Nanobody variants against 4a-hydroxytetrahydrobiopterin dehydratase

The target is 4a-hydroxytetrahydrobiopterin dehydratase: MTISAIWRFTGSANTASHSQKVVMILNEQQRKQLLQPLINKGWKMVEGRDAIRKNLQFKNFSEAFGFMTQVAMCAEKMNHHPEWFNVYNKIEVTLSSHDVNGLSERDVELASYIEKLSN

The starting nanobody, numbered sequentially along its chain: EVQLLESGGGEVQPGGSLRLSCAASGFTFSESSMSWYRQAPGKQREWVSVIFQLGFILYAESVKGRFTISRDNAKNTLYLQMSSLRAEDTAVYYCTSLTTVDRAANRYVYYWGQGTLVTVKP

Predicted starting complex, target first:
């Protein structure tokens, strides 16, 4: 049995269809309605790059590291990881989706989790 | 094989309510972000709502306060409860899934259903 034959005959009585598309960069509506609320909370567009960045400051290193640990576990569950830099109690977090060379819904999700943890 | 099957569309009076369902199969539903999009005649497809893998929910401004998205991971089903319906809500509503096709390569794609028609009488 060929793979082609399997595809053609796997259609059930259910005529619902699907189409596969690559992950898309956020469109204009999504930037206005998904991204702008994050910008209002202190995320900023990175100059020259379709990415968002936020600077966070904690009481001490332990709280900064604890925060990073929580974000890391979420990032691994999502298989979507931040670019970040930490010195003592300060963290610079940058989010972008390398597979689309820009911001996607996955960046919005991880940013939303970061907002939940830091507020 | 990924399948998304929308149902629950129909005709309704202004101010009425409908509940859309989307039965999903062929992927790990609990690890996917699920969304509703709609397309009115002669218009571009627009995003309506998303419920993320982690449970966060966002709505388009045009539907906020009137629509409620939810998911049941045990039944692999996405829902959209629509209330206070208006003529401008008339559209074909599409269920979508953002899910991995290759986790090791970090490759994610959208899947789309065929849609279900919602008509709000003028």
């Amino acid at each position: 049995m060929t793979i082609s034959a399997i595809w053609r005959f796997t259609g059930s009585a259910n005529t619902a269809s699907h189409s596969q598309k690559v992950v898309m960069i956020l469109n204009e509506q999504q930037r206005k309605q998904l991204l702008q609320p994050l910008i209002n909370k202190g995320w900023k567009m990175v100059e020259g790059r379709d990415a968002i960045r936020k600077n966070l400051q904690f009481k001490n290193f332990s709280e900064a590291f604890g925060f990073m640990t929580q974000v890391a576990m979420c990032a691994e569950k999502m298989n979507h990881h931040p670019e970040w830099f930490n010195v003592y109690n300060k963290i610079e977090v940058t989010l972008s989706s390398h597979d689309v060379n820009g911001l996607s819904e996955r960046d919005v999700e991880l940013a939303s989790y970061i907002e939940k943890l830091s507020n | 094989e990924v399948q998304l099957l929308e149902s629950g569309g129909g005709e309704v009076q202004p101010g009425g309510s409908l509940r859309l369902s989307c039965a999903a199969s062929g992927f790990t539903f609990s690890e996917s972000s699920m969304s509703w999009y709609r397309q009115a005649p002669g218009k571009q497809r627009e995003w309506v709502s998303v419920i993320f893998q982690l449970g966060f929910i966002l709505y388009a401004e045009s539907v906020k306060g009137r629509f409620t998205i939810s998911r049941d991971n045990a039944k692999n089903t996405l829902y959209l409860q629509m209330s206070s319906l208006r003529a401008e809500d008339t559209a074909v509503y599409y269920c979508t899934s953002l899910t991995t096709v290759d986790r090791a390569a970090n490759r994610y794609v959208y899947y789309w259903g065929q849609g279900t028609l919602v008509t709000v009488k003028p």

All structures and binding outcomes here are computer predictions rather than measurements.

Does F56Y, in CDR2, strengthen the binder's hold on the target? No, predicted binding gets much weaker, and the starting design remains the current lead. Binder F56 lies against S112, Y113 and K116 on a target helix, whereas the tyrosine variant cannot be placed reliably. Tyrosine adds only a hydroxyl, which suggests that the ring tip has no room or partner for a polar group.

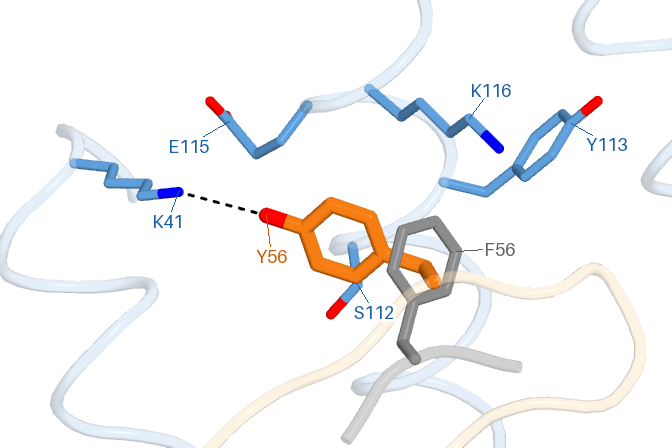
F56Y with target S112, Y113 and K116, showing the old side chain in gray, the new one in orange and target residues in blue. Each close-up shows one of several predicted models, with close polar atoms joined by dashes; a bond that most other predictions lack is treated as absent in the text.

Which direction does affinity move with V50T, in CDR2? Downward, in the prediction. Binder V50 only grazes target E105, yet threonine leaves the complex without a dependable structure. The two side chains are similar in shape, so the cost may come from replacing a methyl with a polar hydroxyl.

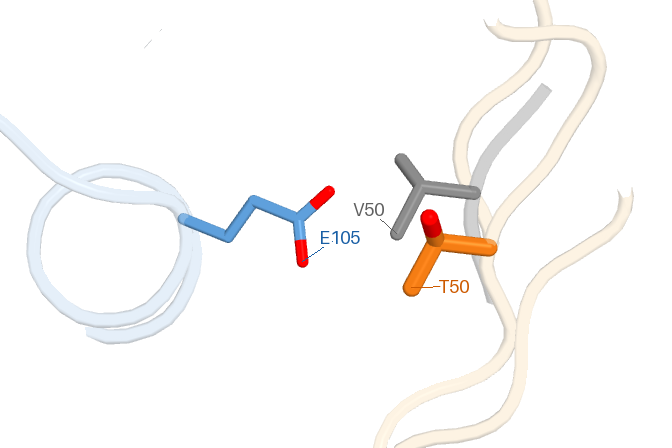
V50T beside target E105.

How does Y111E, in CDR3, compare with the current lead? It is predicted to underperform by a wide margin. Binder Y111 brushes target H18 and S19, and the glutamate variant has no well-defined binding position. Exchanging an aromatic ring for a negative charge might disturb the loop, but such light contacts do not explain so large a loss.

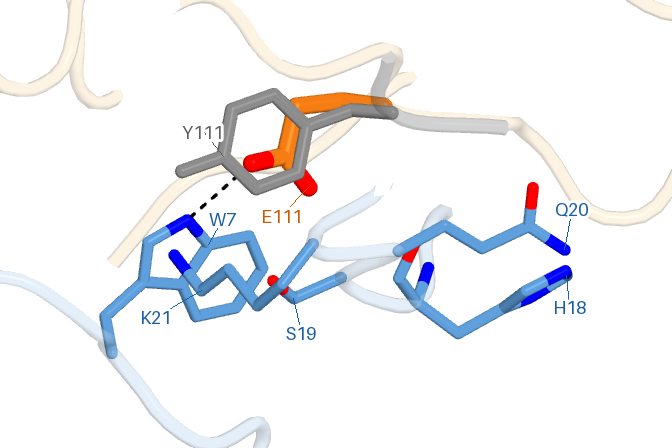
Y111E with target W7, H18, S19, Q20 and K21.

Does N106H, in CDR3, improve recognition of the target? Yes, predicted recognition improves, and this variant becomes the current lead. Binder N106 hydrogen bonds to target N79 and R106, while histidine instead rests against N79, in a target loop. Binder Y110 also loses its packing with target V23. The ring may fit the loop better, although the contacts alone do not account for the gain.

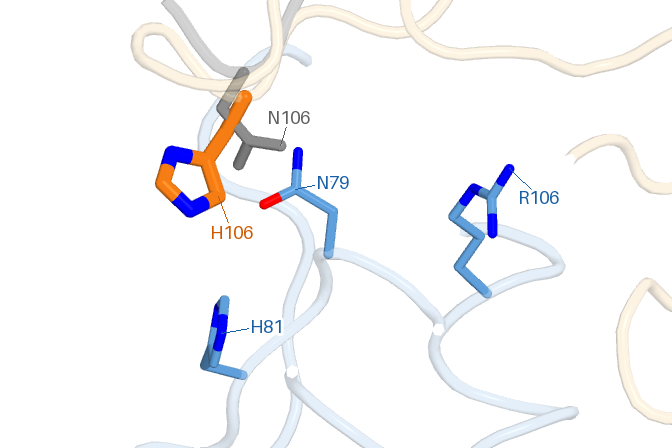
N106H with target N79, H81 and R106.

Does F52H, in CDR2, tighten the binder's grip? No, modelled binding is far weaker. Binder F52 spans target E105, V108 and E109 along one helix face, and with histidine no trustworthy arrangement emerges. The phenyl ring probably covers the valine and the carbon portions of both glutamates, a surface less suited to a smaller, more polar ring.

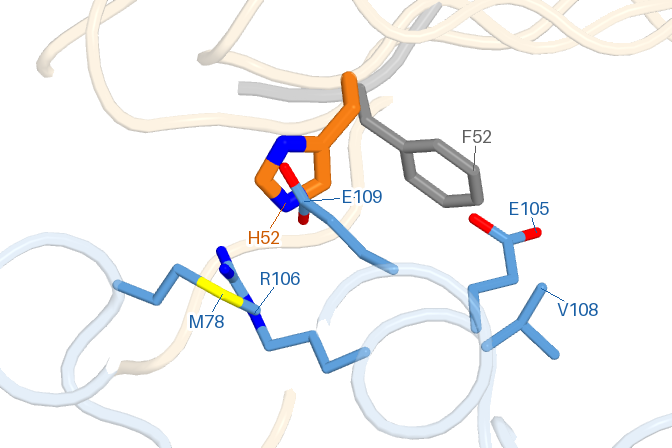
F52H laid onto the earlier design's pose, with target M78, E105, R106, V108 and E109.

Which way does affinity go with F52N? Sharply downward, by prediction. The mutation removes the ring that sits on target E105, V108 and E109, and the variant's placement is uncertain. A short, polar amide probably cannot supply the broad nonpolar face that this patch favors.

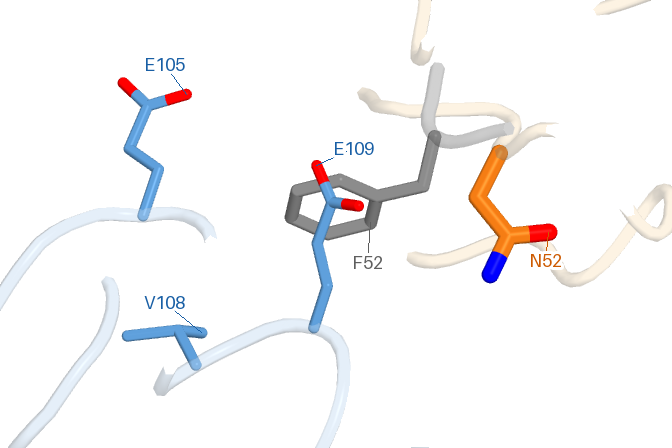
F52N with target E105, V108 and E109.

How does V50S, in CDR2, fare against the current lead? It is expected to do much worse. Serine, like valine, makes only faint contact with target E105, but its neighbors rearrange. Binder Y37 gains a hydrogen bond to target E105, binder F52 stops packing against that glutamate, and binder W47 trades packing with target Q29 for Q33. Since threonine also loses ground, a nonpolar valine may help position the surrounding aromatic side chains.

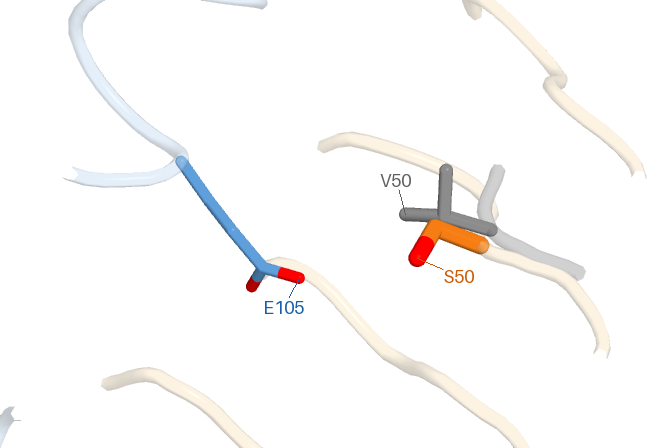
V50S next to target E105.

Does S35M, in CDR1, confer better recognition? No, computed recognition worsens greatly. Binder S35 just reaches target E105, and the methionine variant yields no reliable complex. The much longer side chain may crowd a space that accommodates serine.

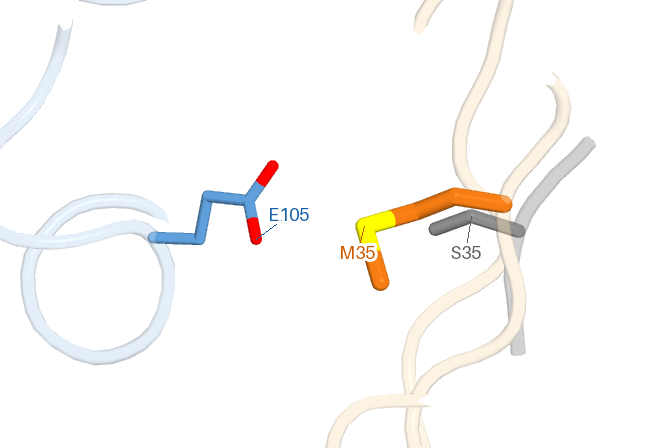
S35M near target E105.

Does Y108W, in CDR3, strengthen the hold on the target? Yes, it strengthens predicted binding, and it joins N106H in the current lead. Binder Y108 lies against target M24 and R106, while tryptophan keeps the arginine contact and meets target N79 in place of M24. The larger indole plausibly bridges the target's helix and neighboring loop, offering a flat face to the arginine and the amide.

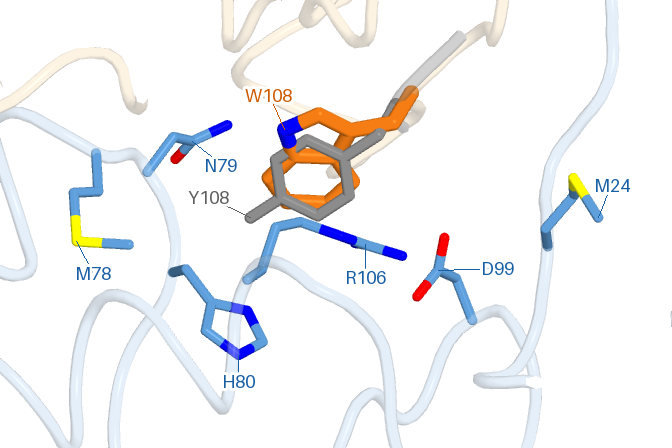
Y108W with target M24, M78, N79 and R106.

Where does affinity move with H106N, which restores the starting residue in CDR3? Nowhere much: predicted affinity stays put, and the current lead keeps histidine. Binder H106 now hydrogen bonds to target N79, whereas asparagine only skims target N79 and D99 as the binder shifts position. Histidine's earlier advantage may matter less once binder W108 also engages that loop.

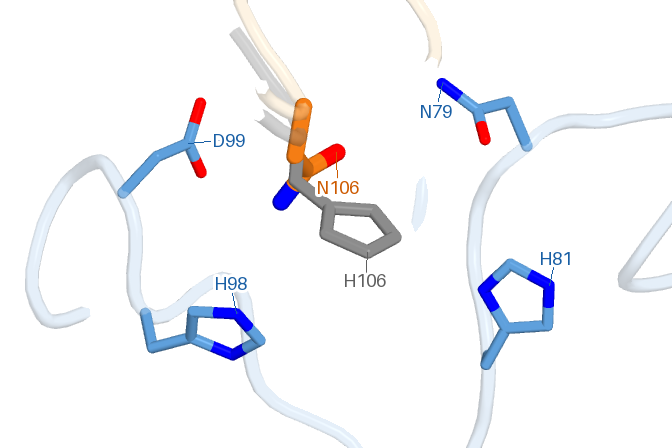
H106N with target N79, H81, H98 and D99.

How does Y111N, in CDR3, stand relative to the current lead? It probably matches it in predicted binding and is not carried forward. Binder Y111 lightly touches target Q20, and asparagine makes no lasting contact. The ring thus appears dispensable here, so the earlier loss with glutamate may reflect its charge, though that variant also had different residues at binder positions 106 and 108.

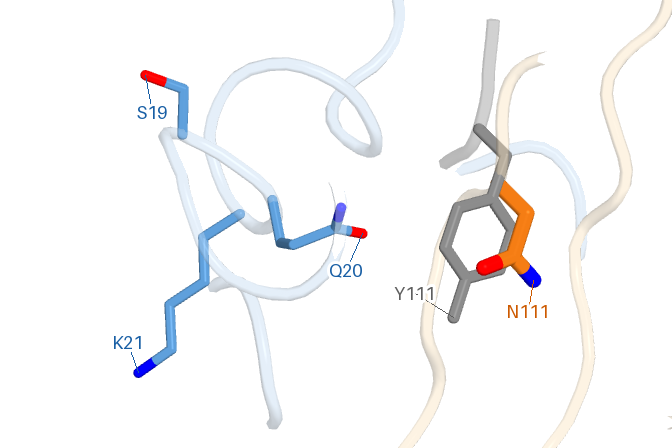
Y111N with target S19, Q20 and K21.

Does V109E, in CDR3, improve recognition? No, modelled recognition is essentially unaffected, and valine stays. Binder V109 scarcely reaches target K21, while glutamate lies along that lysine and forms a salt bridge with it. The attraction may be offset by the cost of drawing both charges away from water.

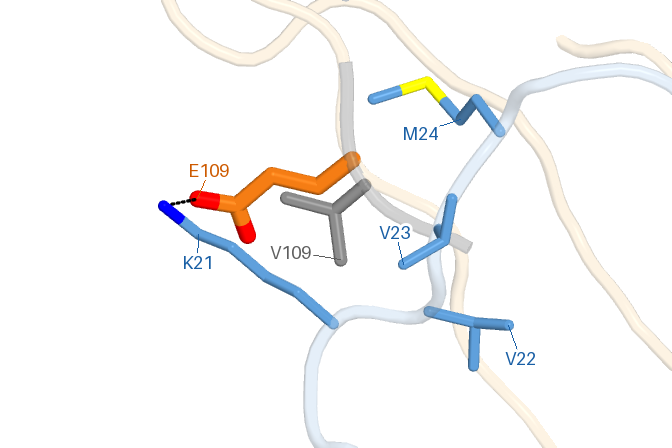
V109E with target K21, V22, V23 and M24.

Does L58F, in CDR2, give the binder a firmer hold? Yes, binding is predicted to strengthen, and the current lead now carries L58F, N106H and Y108W. Leucine contacts target L34, while phenylalanine reaches both L34 and V108 of the target. The binder shifts, with its W47 gaining packing against target Q33 and its Y110 losing packing against target M24. The larger ring probably helps by covering two nonpolar helix residues at once.

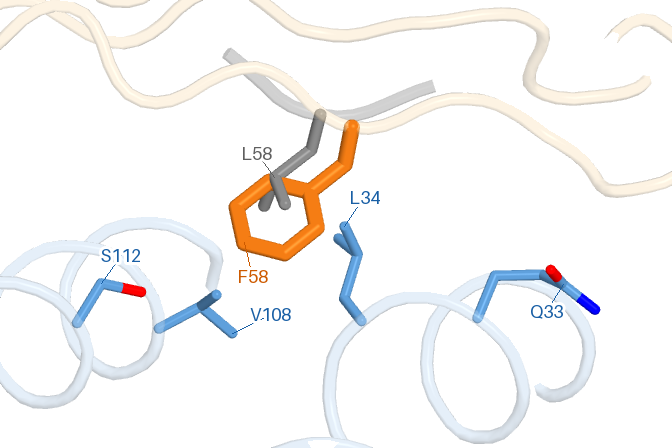
L58F with target Q33, L34, V108 and S112.

Which direction does affinity take with F52I, in CDR2? Steeply downward, as computed. Of phenylalanine's contacts with target E105, V108 and E109, isoleucine keeps only the last. The binder moves, and its Y110 loses a backbone hydrogen bond to target Q20. A new hydrogen bond from binder S33 to target E109 and a salt bridge from binder R103 to target E76 do not compensate. Taken with the histidine and asparagine results, this suggests that the position needs a broad, flat shape as well as nonpolar character.

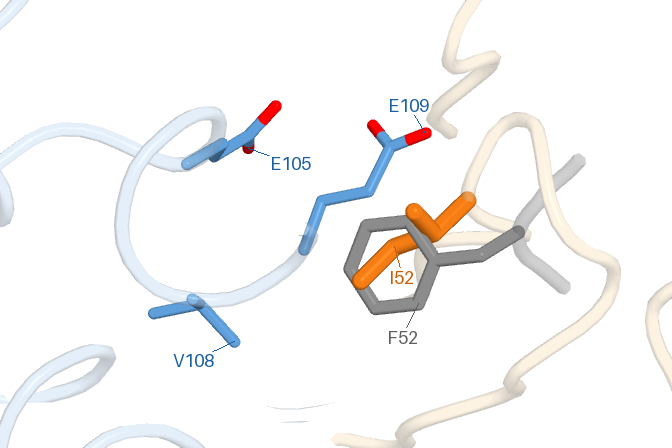
F52I with target E105, V108 and E109.

How does H106N compare with the current lead now that L58F is present? It is again predicted to be about level, and histidine is retained. The hydrogen bond to target N79 gives way to glancing contacts with target N79, D99 and R106. The binder shifts and its W108 loses packing with target M78, apparently at little net cost.

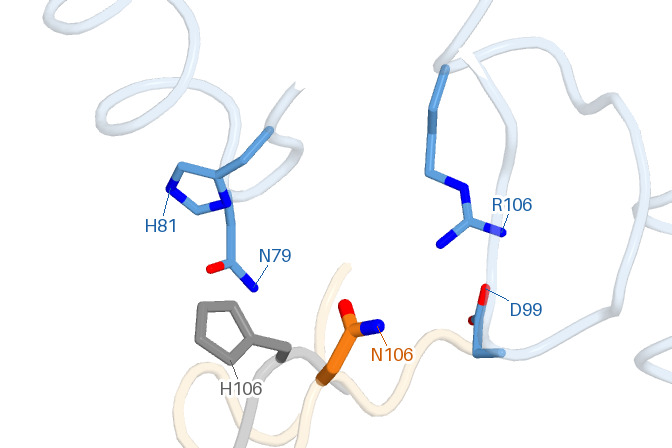
H106N with target N79, H81, D99 and R106.

Does D102N, in CDR3, bring better recognition? No, predicted recognition is about the same, and aspartate stays. Binder D102 has only marginal contact with target N79, and asparagine has no consistent target partner. The negative charge seems to contribute little at this edge of the interface.

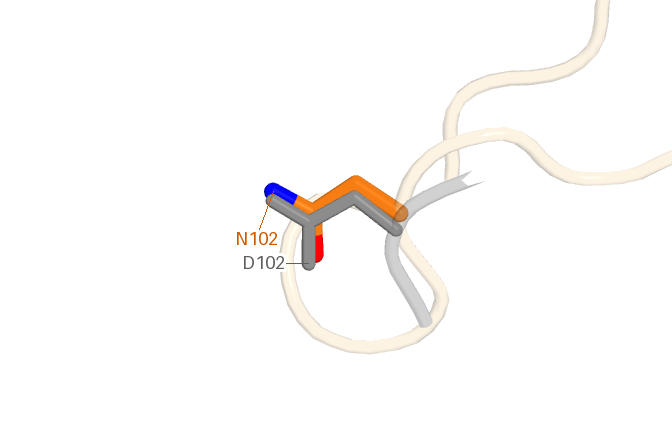
D102N with the old binder laid onto the new pose and no target residue close enough to be drawn.

Does F52N strengthen binding with F58 and W108 now in the binder? No, predicted binding is once more far weaker. The ring that covers target E105, V108 and E109 is gone, and no credible bound arrangement results. Larger aromatic residues elsewhere apparently cannot stand in for it.

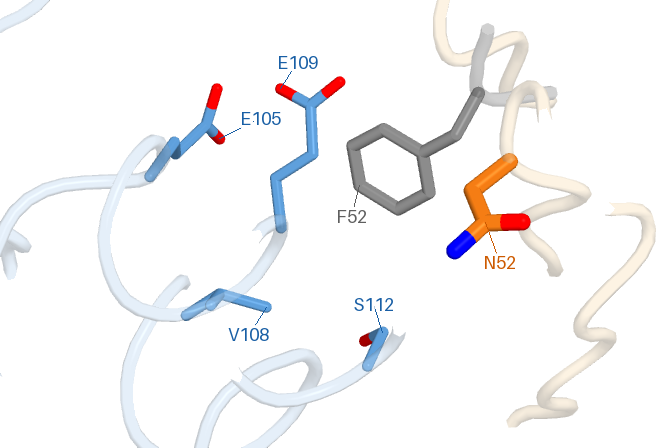
F52N with target E105, V108, E109 and S112.

The best design overall carries L58F, N106H and Y108W. It ranks far above the start in predicted binding, and its interface is modelled with confidence.

Its sequence is: EVQLLESGGGEVQPGGSLRLSCAASGFTFSESSMSWYRQAPGKQREWVSVIFQLGFIFYAESVKGRFTISRDNAKNTLYLQMSSLRAEDTAVYYCTSLTTVDRAAHRWVYYWGQGTLVTVKP

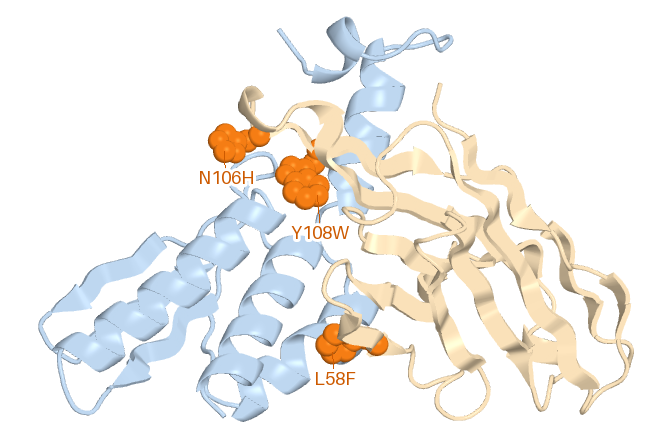
The whole final complex, with the target in pale blue, the binder in pale orange and the side chains that differ from the start as orange spheres.

The predictions favor a binder that lays nonpolar CDR2 side chains across the target's helices. Phenylalanine is preferred at binder position 52, over target E105, V108 and E109; at 56, against target S112, Y113 and K116; and at 58, across target L34 and V108. In CDR3 they favor tryptophan at 108, which meets target M24, M78, N79 and R106 in the final complex. With that tryptophan present, histidine and asparagine serve about equally at binder position 106.

Other modelled contacts surround this core, though no variant tests them. The binder's framework residues Y37, W47 and E61 engage the target helix bearing Q29, Q30 and Q33. Binder Q53 and L54 make backbone hydrogen bonds to target E109, binder S33 and Y110 hydrogen bond to target E105, and binder R103 holds target E76, K77 and N79.

The predictions argue against smaller or more polar replacements at binder position 52, a ring hydroxyl at 56, threonine or serine in place of valine at 50, methionine in place of serine at 35, and glutamate at 111. The last three positions hardly contact the target, so a light contact does not make a position safe to change. A new salt bridge to target K21 brings no clear predicted benefit, whereas larger aromatic faces at binder positions 58 and 108 do.